Student: The target is a copper(I)-binding protein from Betaproteobacteria, and the binder is a 72-residue minibinder.

Target sequence: MTSLHTVSPLSRRTWLVGSALLGLALALPAAAHDFKHGTLRIDHPYATPTGAGMANGAVYFRAIENTGAEPDRLLSASTPIAQSVELHRMQVDDGVMRMRPIEAMDLPAKTTVSLRHGQPLHLMLMGLQRPLVLGERFALTLRFERAGEREVMVWVQQPRAGSAAHAH

Starting binder: MEVYRAPGVEVRADPESGEIEARIARPDESSARSLARIVEEIRRRAGRSLARERAYLQARQMLDGLREMLAQ

Where do they meet?

Tutor: On methionine-rich target strands and their neighbouring loops. The binder's third strand pairs with the backbone of target G95, M97 and M99, while its second helix lies across target M54, M99, H122 and M124. All structures and changes in binding here are predictions, with no measurement behind them. Each mutant is built on and compared with the incumbent, the best design so far, and only an improvement replaces it.

Student: Is R23→Y + A36→I + L57→A likely to hurt the interaction?

Tutor: Yes, it likely hurts badly. Beforehand, binder R23 rests on target V96, binder L57 covers target M54, N56, G57 and M124, and A36, in the binder's first helix, has no steady contact. The mutant cannot be placed reliably, so contacts cannot identify the cause.

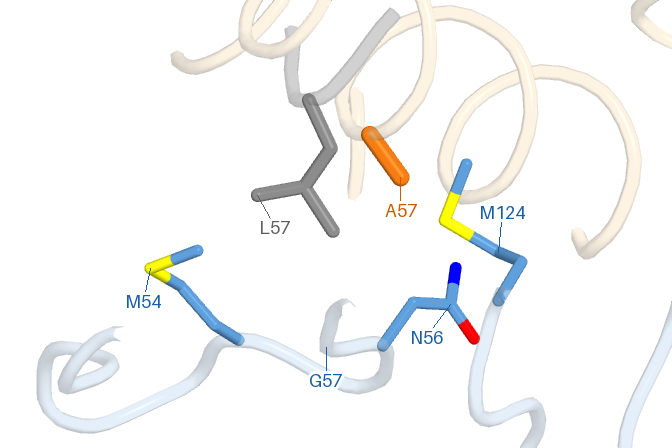
Binder L57→A beside target M54, N56, G57 and M124, with the old side chain gray, the new one orange and target residues blue. These views use one predicted model apiece and draw its polar contacts as dashes; a bond that most other predictions lack is treated as absent in the text.

Student: Is binding preserved in I20→E + D64→I + E68→D?

Tutor: Yes, predicted binding is essentially preserved. Binder position 20 stops packing against target M99 but keeps their backbone hydrogen bond, which needs no particular side chain. On the binder's second helix, I64 gives up target H117, and position 68 still only grazes that loop.

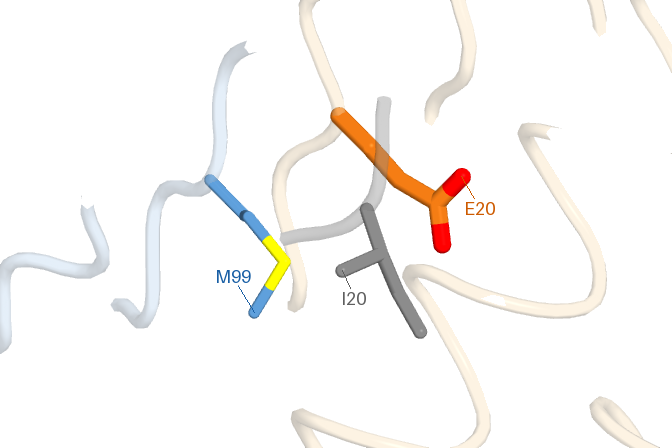
Binder I20→E beside target M99.

Student: Does binding rise after E19→D + R54→S + L57→A?

Tutor: No, it is predicted to fall. The pose shifts, binder D19 leaves target R100, and binder A57 retains only target M124. Serine cannot replace binder R54's salt bridge to target E86, a plausible cost, though no edit is isolated.

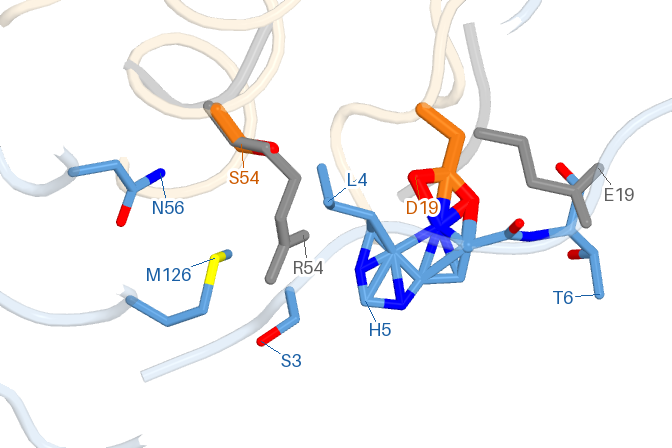
Binder E19→D + R54→S, with the old binder laid onto the new pose, near target S3 to T6, N56 and M126.

Student: I'm deciding whether to order A36→T + E53→F. Does it bind better or worse than the incumbent?

Tutor: Neither; predicted binding is about the same. Binder position 36 still has no steady contact. Where binder E53 skims the target, phenylalanine lies against target M54, N56, G57 and M124, but the pose is different and the added packing brings no net gain.

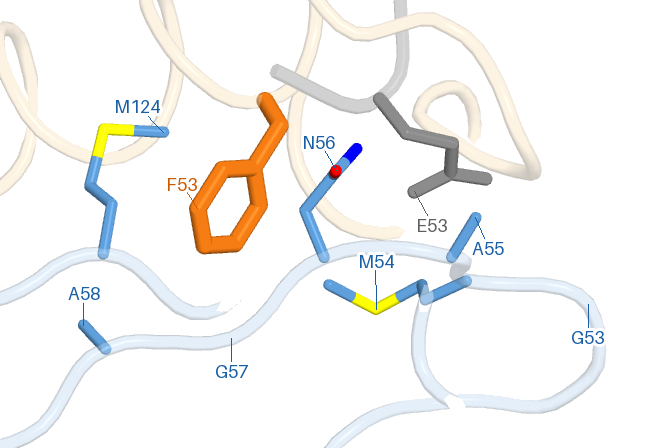
Binder E53→F beside target G53 to A58 and M124.

Student: If we make R23→Y + R67→T, do we lose affinity?

Tutor: No, predicted affinity is kept. Tyrosine rests on target V96 as arginine does. Binder T67 loses the contact with target H166, which therefore seems dispensable.

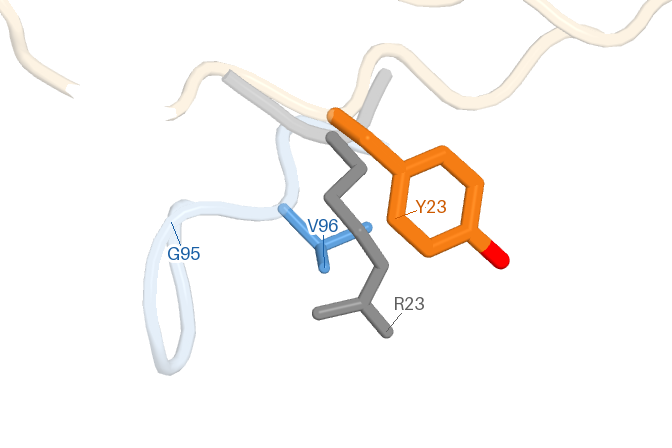
Binder R23→Y beside target G95 and V96.

Student: With G65→F + E68→S, would the complex be more or less stable?

Tutor: More stable, by prediction, so this becomes the incumbent. Binder G65 hardly reaches target M97, whereas phenylalanine extends from the helix onto target M90, V92, M97 and P120. Binder S68 settles against target G118. Covering that greasy patch with a ring is the likely benefit, although the edits come together.

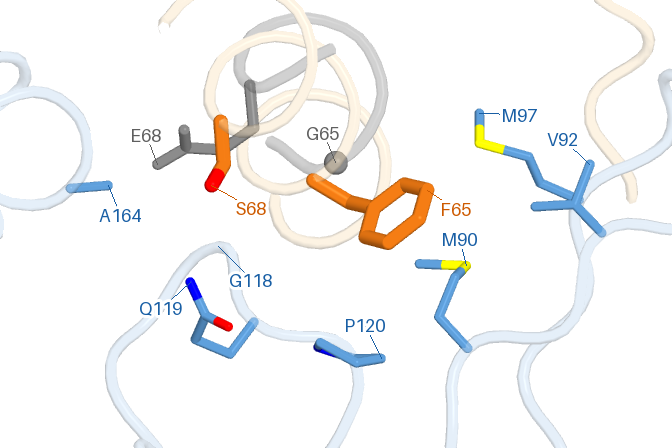
Binder G65→F + E68→S beside target M90, V92, M97, G118 and P120.

Student: Is A22→L + F65→M likely to hurt?

Tutor: Yes, the predicted harm is large. Binder M65 touches target M90 and G118 but abandons V92, M97 and P120. Binder L22 keeps its backbone bond to target M97, yet nearby binder I24 loses its hold on target G95 and M97. Both poorer coverage and a crowded strand may contribute.

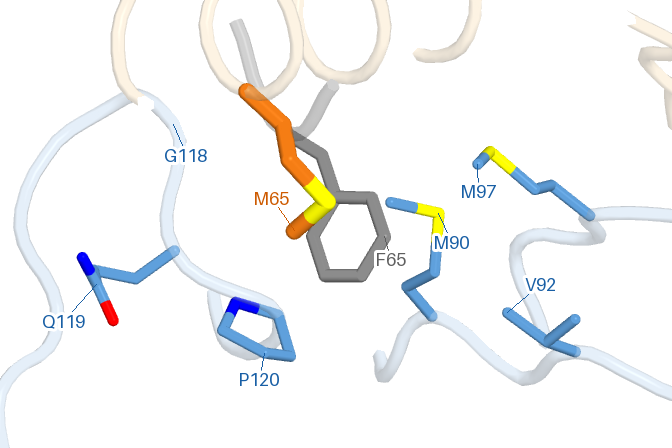
Binder F65→M beside target M90, V92, M97, G118 and P120.

Student: Does E21→F + R60→E + M62→Q preserve binding?

Tutor: No, modelled binding is reduced. Binder F21 still leans on target R98 but cannot form the salt bridge, which passes to binder E19. Binder Q62 gains a hydrogen bond to the target M97 backbone, though its polar amide may suit the surrounding methionines poorly. Binder position 60 has no steady contact either way.

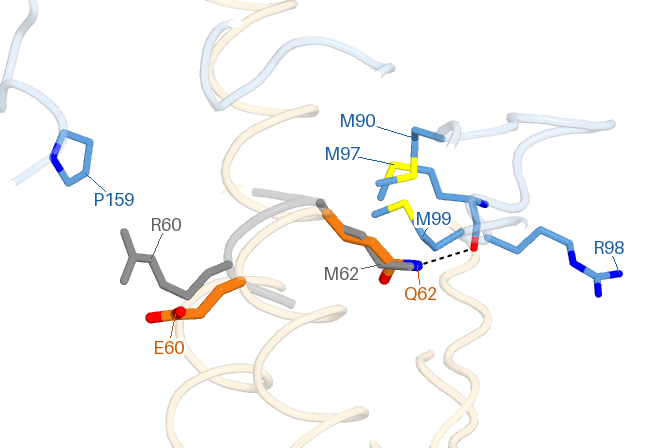
Binder M62→Q + R60→E with target M90, M97, R98, M99 and P159.

Student: Tell me whether binding rises after E53→K + F65→Y.

Tutor: No, the prediction stays flat. Binder Y65 covers the same patch as phenylalanine, suggesting either ring serves. At binder position 53, lysine trades a hydrogen bond to the backbone of target A55 for one to target G53.

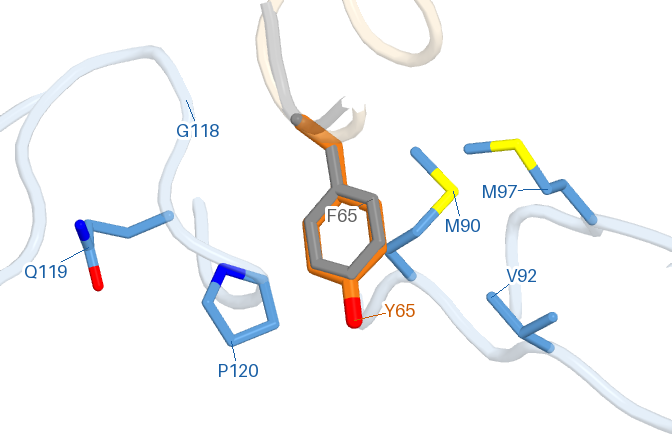
Binder F65→Y beside target M90, V92, M97 and P120.

Student: Would I20→Y + A22→I + E53→K bind better or worse?

Tutor: Far worse, according to the prediction. No trustworthy pose emerges, so the new contacts are unknown. Since lysine is tolerated in the previous mutant, suspicion falls on the bulkier strand residues, particularly where small binder A22 fits against target M97.

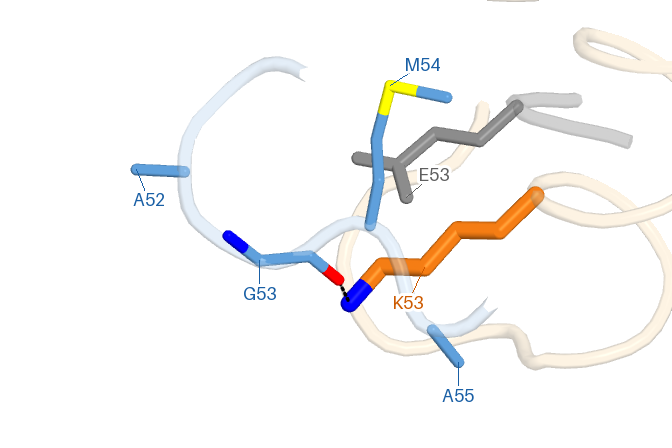
Binder E53→K beside target A52, G53, M54 and A55.

Student: Do we lose affinity with E53→Q + D64→E + S68→A?

Tutor: No, we gain predicted affinity, and all three edits join the incumbent. Binder Q53, whose amide can both donate and accept hydrogen bonds, engages the backbone of target G53 as well as A55. Binder E64, longer than aspartate, reaches a hydrogen bond with target Y60, and binder A68 stays against target G118. The credit cannot be divided among them.

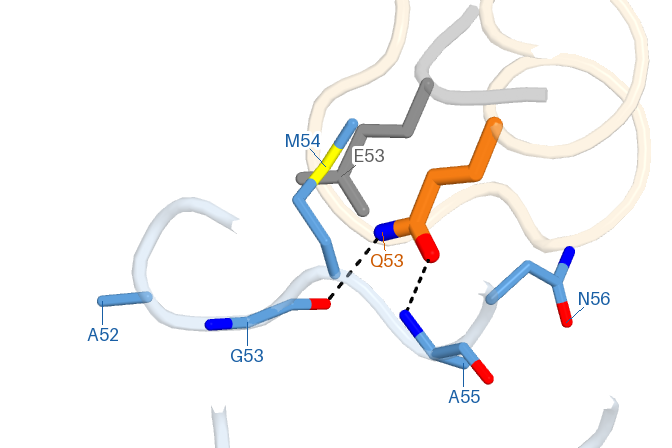
Binder E53→Q beside target A52 to N56.

Student: Would E21→Y + R54→K make the complex more or less stable?

Tutor: Less stable, as modelled. Binder Y21 still touches target R98 but loses that salt bridge and the contact with target V96. Binder K54 keeps arginine's links to target E86 and M126, so the strand edit is the likelier cause.

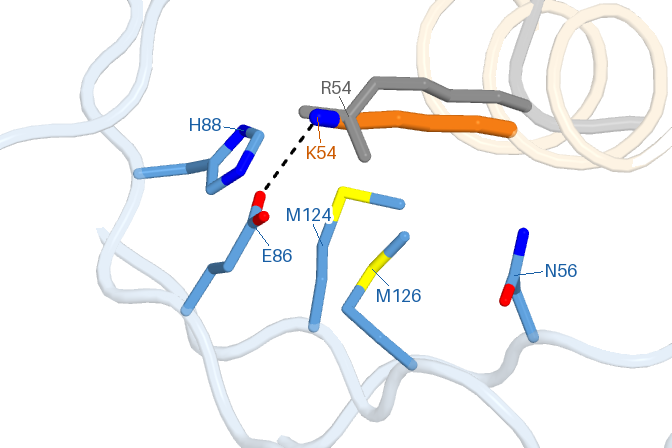
Binder R54→K beside target N56, E86, H88, M124 and M126.

Student: Could Q53→H + R60→N + E64→S hurt the interaction?

Tutor: Yes, it is expected to hurt greatly. Binder H53 still hydrogen-bonds to the target backbone, now at A55 and N56. The shorter binder N60 and S64 lose hydrogen bonds to target T48 and Y60 respectively, and binder A68 leaves target G118. These losses may add up, but none is shown to be decisive.

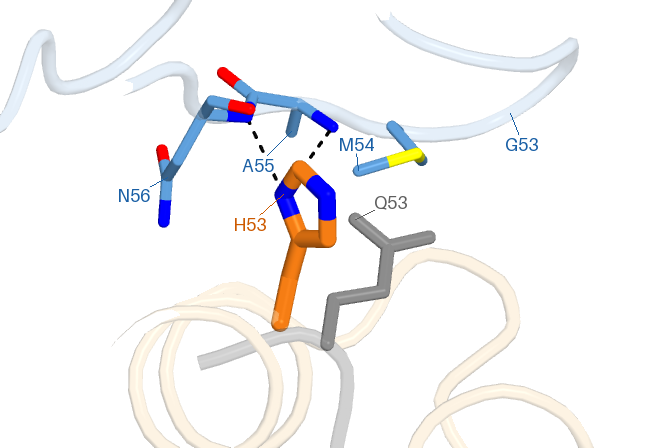
Binder Q53→H beside target G53, M54, A55 and N56.

Student: Is binding preserved with L50→P + L57→A?

Tutor: Yes, essentially preserved in the prediction. Binder L50 is peripheral to begin with, and binder A57 only brushes target N56 and M124. The hydrogen bonds to target T48 and Y60 disappear here too, but binder Q53 gains contacts with target A55 and N56, perhaps compensating.

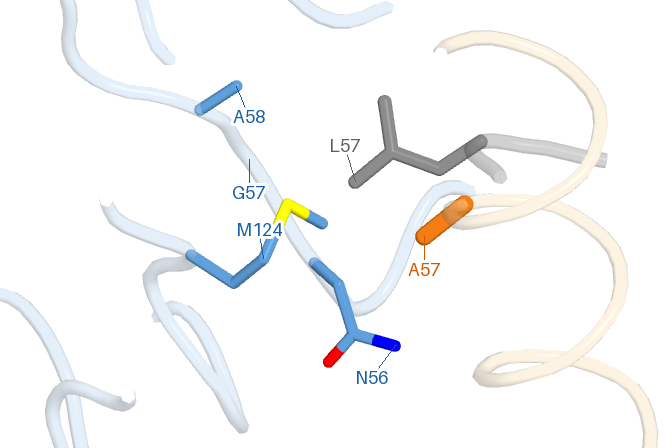
Binder L57→A beside target N56, G57, A58 and M124.

Student: Does Q58→M + Q61→F raise binding?

Tutor: No, computed binding falls. Binder M58 adds target H88 and R100 to its contacts, and binder F61 adds target Y60 and M90. However, binder F65 loses target M97, and the hydrogen bonds to target T48 and Y60 go. The new hydrophobic bulk may unsettle its neighbours.

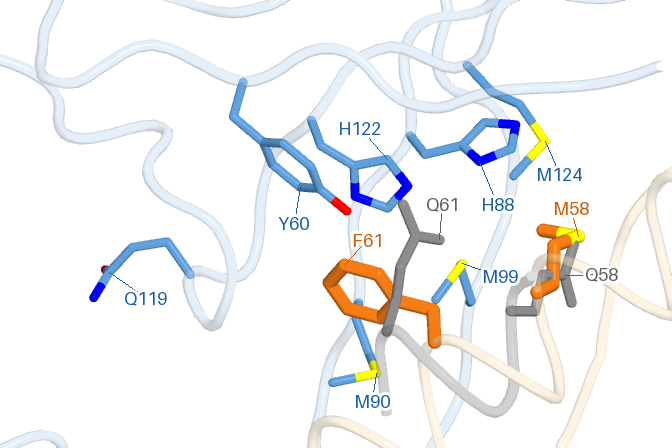
Binder Q58→M + Q61→F beside target Y60, H88, M90, M99 and H122.

Student: If I order R54→P + R60→K, should I expect better or worse binding?

Tutor: Expect much worse. Binder P54 keeps target M126 but loses the salt bridge to target E86, and binder K60 misses target T48. Proline also lacks a backbone amide hydrogen, so it may distort the helix here.

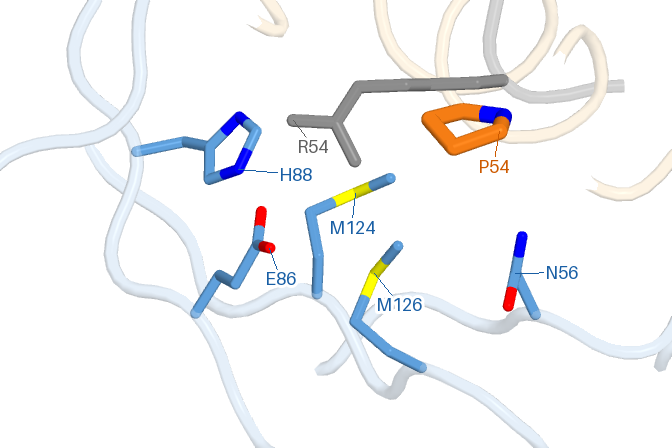
Binder R54→P beside target N56, E86, H88, M124 and M126.

Student: Does L50→P + L57→A + Q61→E cost affinity?

Tutor: No, predicted affinity holds, as it does without the third edit. Binder P50 is off the interface, and binder A57 rests on target N56 and M124. Binder E61, close to glutamine in shape, stays against target M99 and H122 and takes over the hydrogen bond to target Y60 from binder E64.

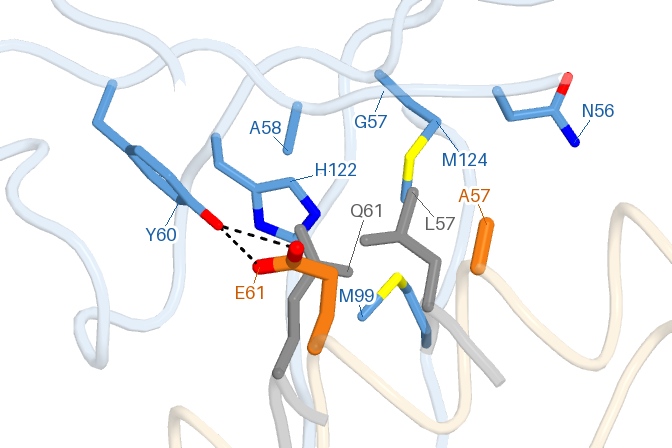
Binder L57→A + Q61→E beside target N56, Y60, M99, H122 and M124.

Student: If S34→A + L57→G went in, would the complex be more or less stable?

Tutor: Far less stable, by prediction. Position 34, in the binder's first helix, has no steady contact before or after. Binder G57 scarcely reaches target M124, and the helix loses its links from R60, E64 and A68 to target T48, Y60 and G118. Since alanine can be tolerated here, glycine may add helix flexibility to the cost of lost packing.

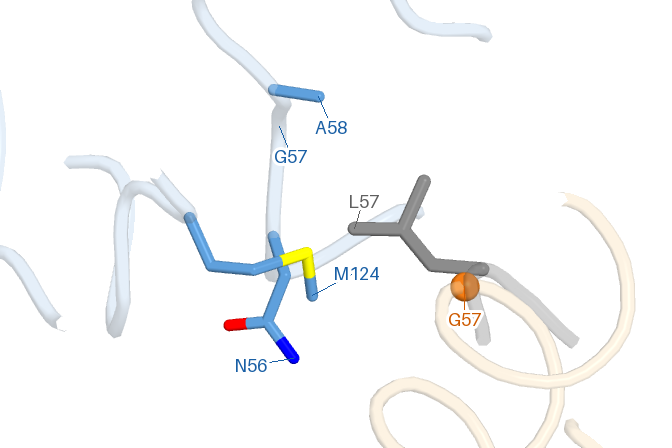
Binder L57→G beside target N56, G57, A58 and M124.

Student: Which design is best overall?

Tutor: The incumbent carrying E53→Q + D64→E + G65→F + E68→A relative to the start. Its predicted binding is far better than the starting binder's, and its interface is modelled with confidence.

Final binder: MEVYRAPGVEVRADPESGEIEARIARPDESSARSLARIVEEIRRRAGRSLARQRAYLQARQMLEFLRAMLAQ

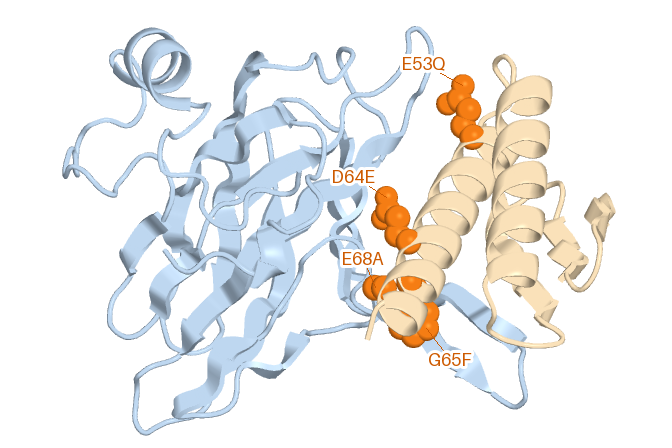
The whole final complex, with the target pale blue, the binder pale orange and side chains that differ from the start as orange spheres.

Student: What does this target want from a binder?

Tutor: The edits come in groups, so the lessons are inferences. On the binder's third strand, the predictions favor backbone pairing from A22 and I24 to target M97 and G95, a small side chain at 22, and glutamate at 21 facing target R98.

On the binder's second helix, they favor an aromatic ring at 65 over target M90, V92, M97 and P120, with methionine nearby at 62. Around that core, they favor a positive residue at binder 54 for target E86, glutamine at binder 53 for the target's loop backbone, glutamate at binder 64 for target Y60, and a small residue at binder 68 against target G118. Binder position 61 accepts glutamine or glutamate, and 57 takes leucine or, in some settings, alanine.

The predictions disfavor binders with aromatics at 21, bulk at 22, serine or proline at 54, glycine at 57, hydrophobic replacements at 58 and 61 together, or shortened side chains at both 60 and 64. Extra contact alone does not reliably improve predicted binding.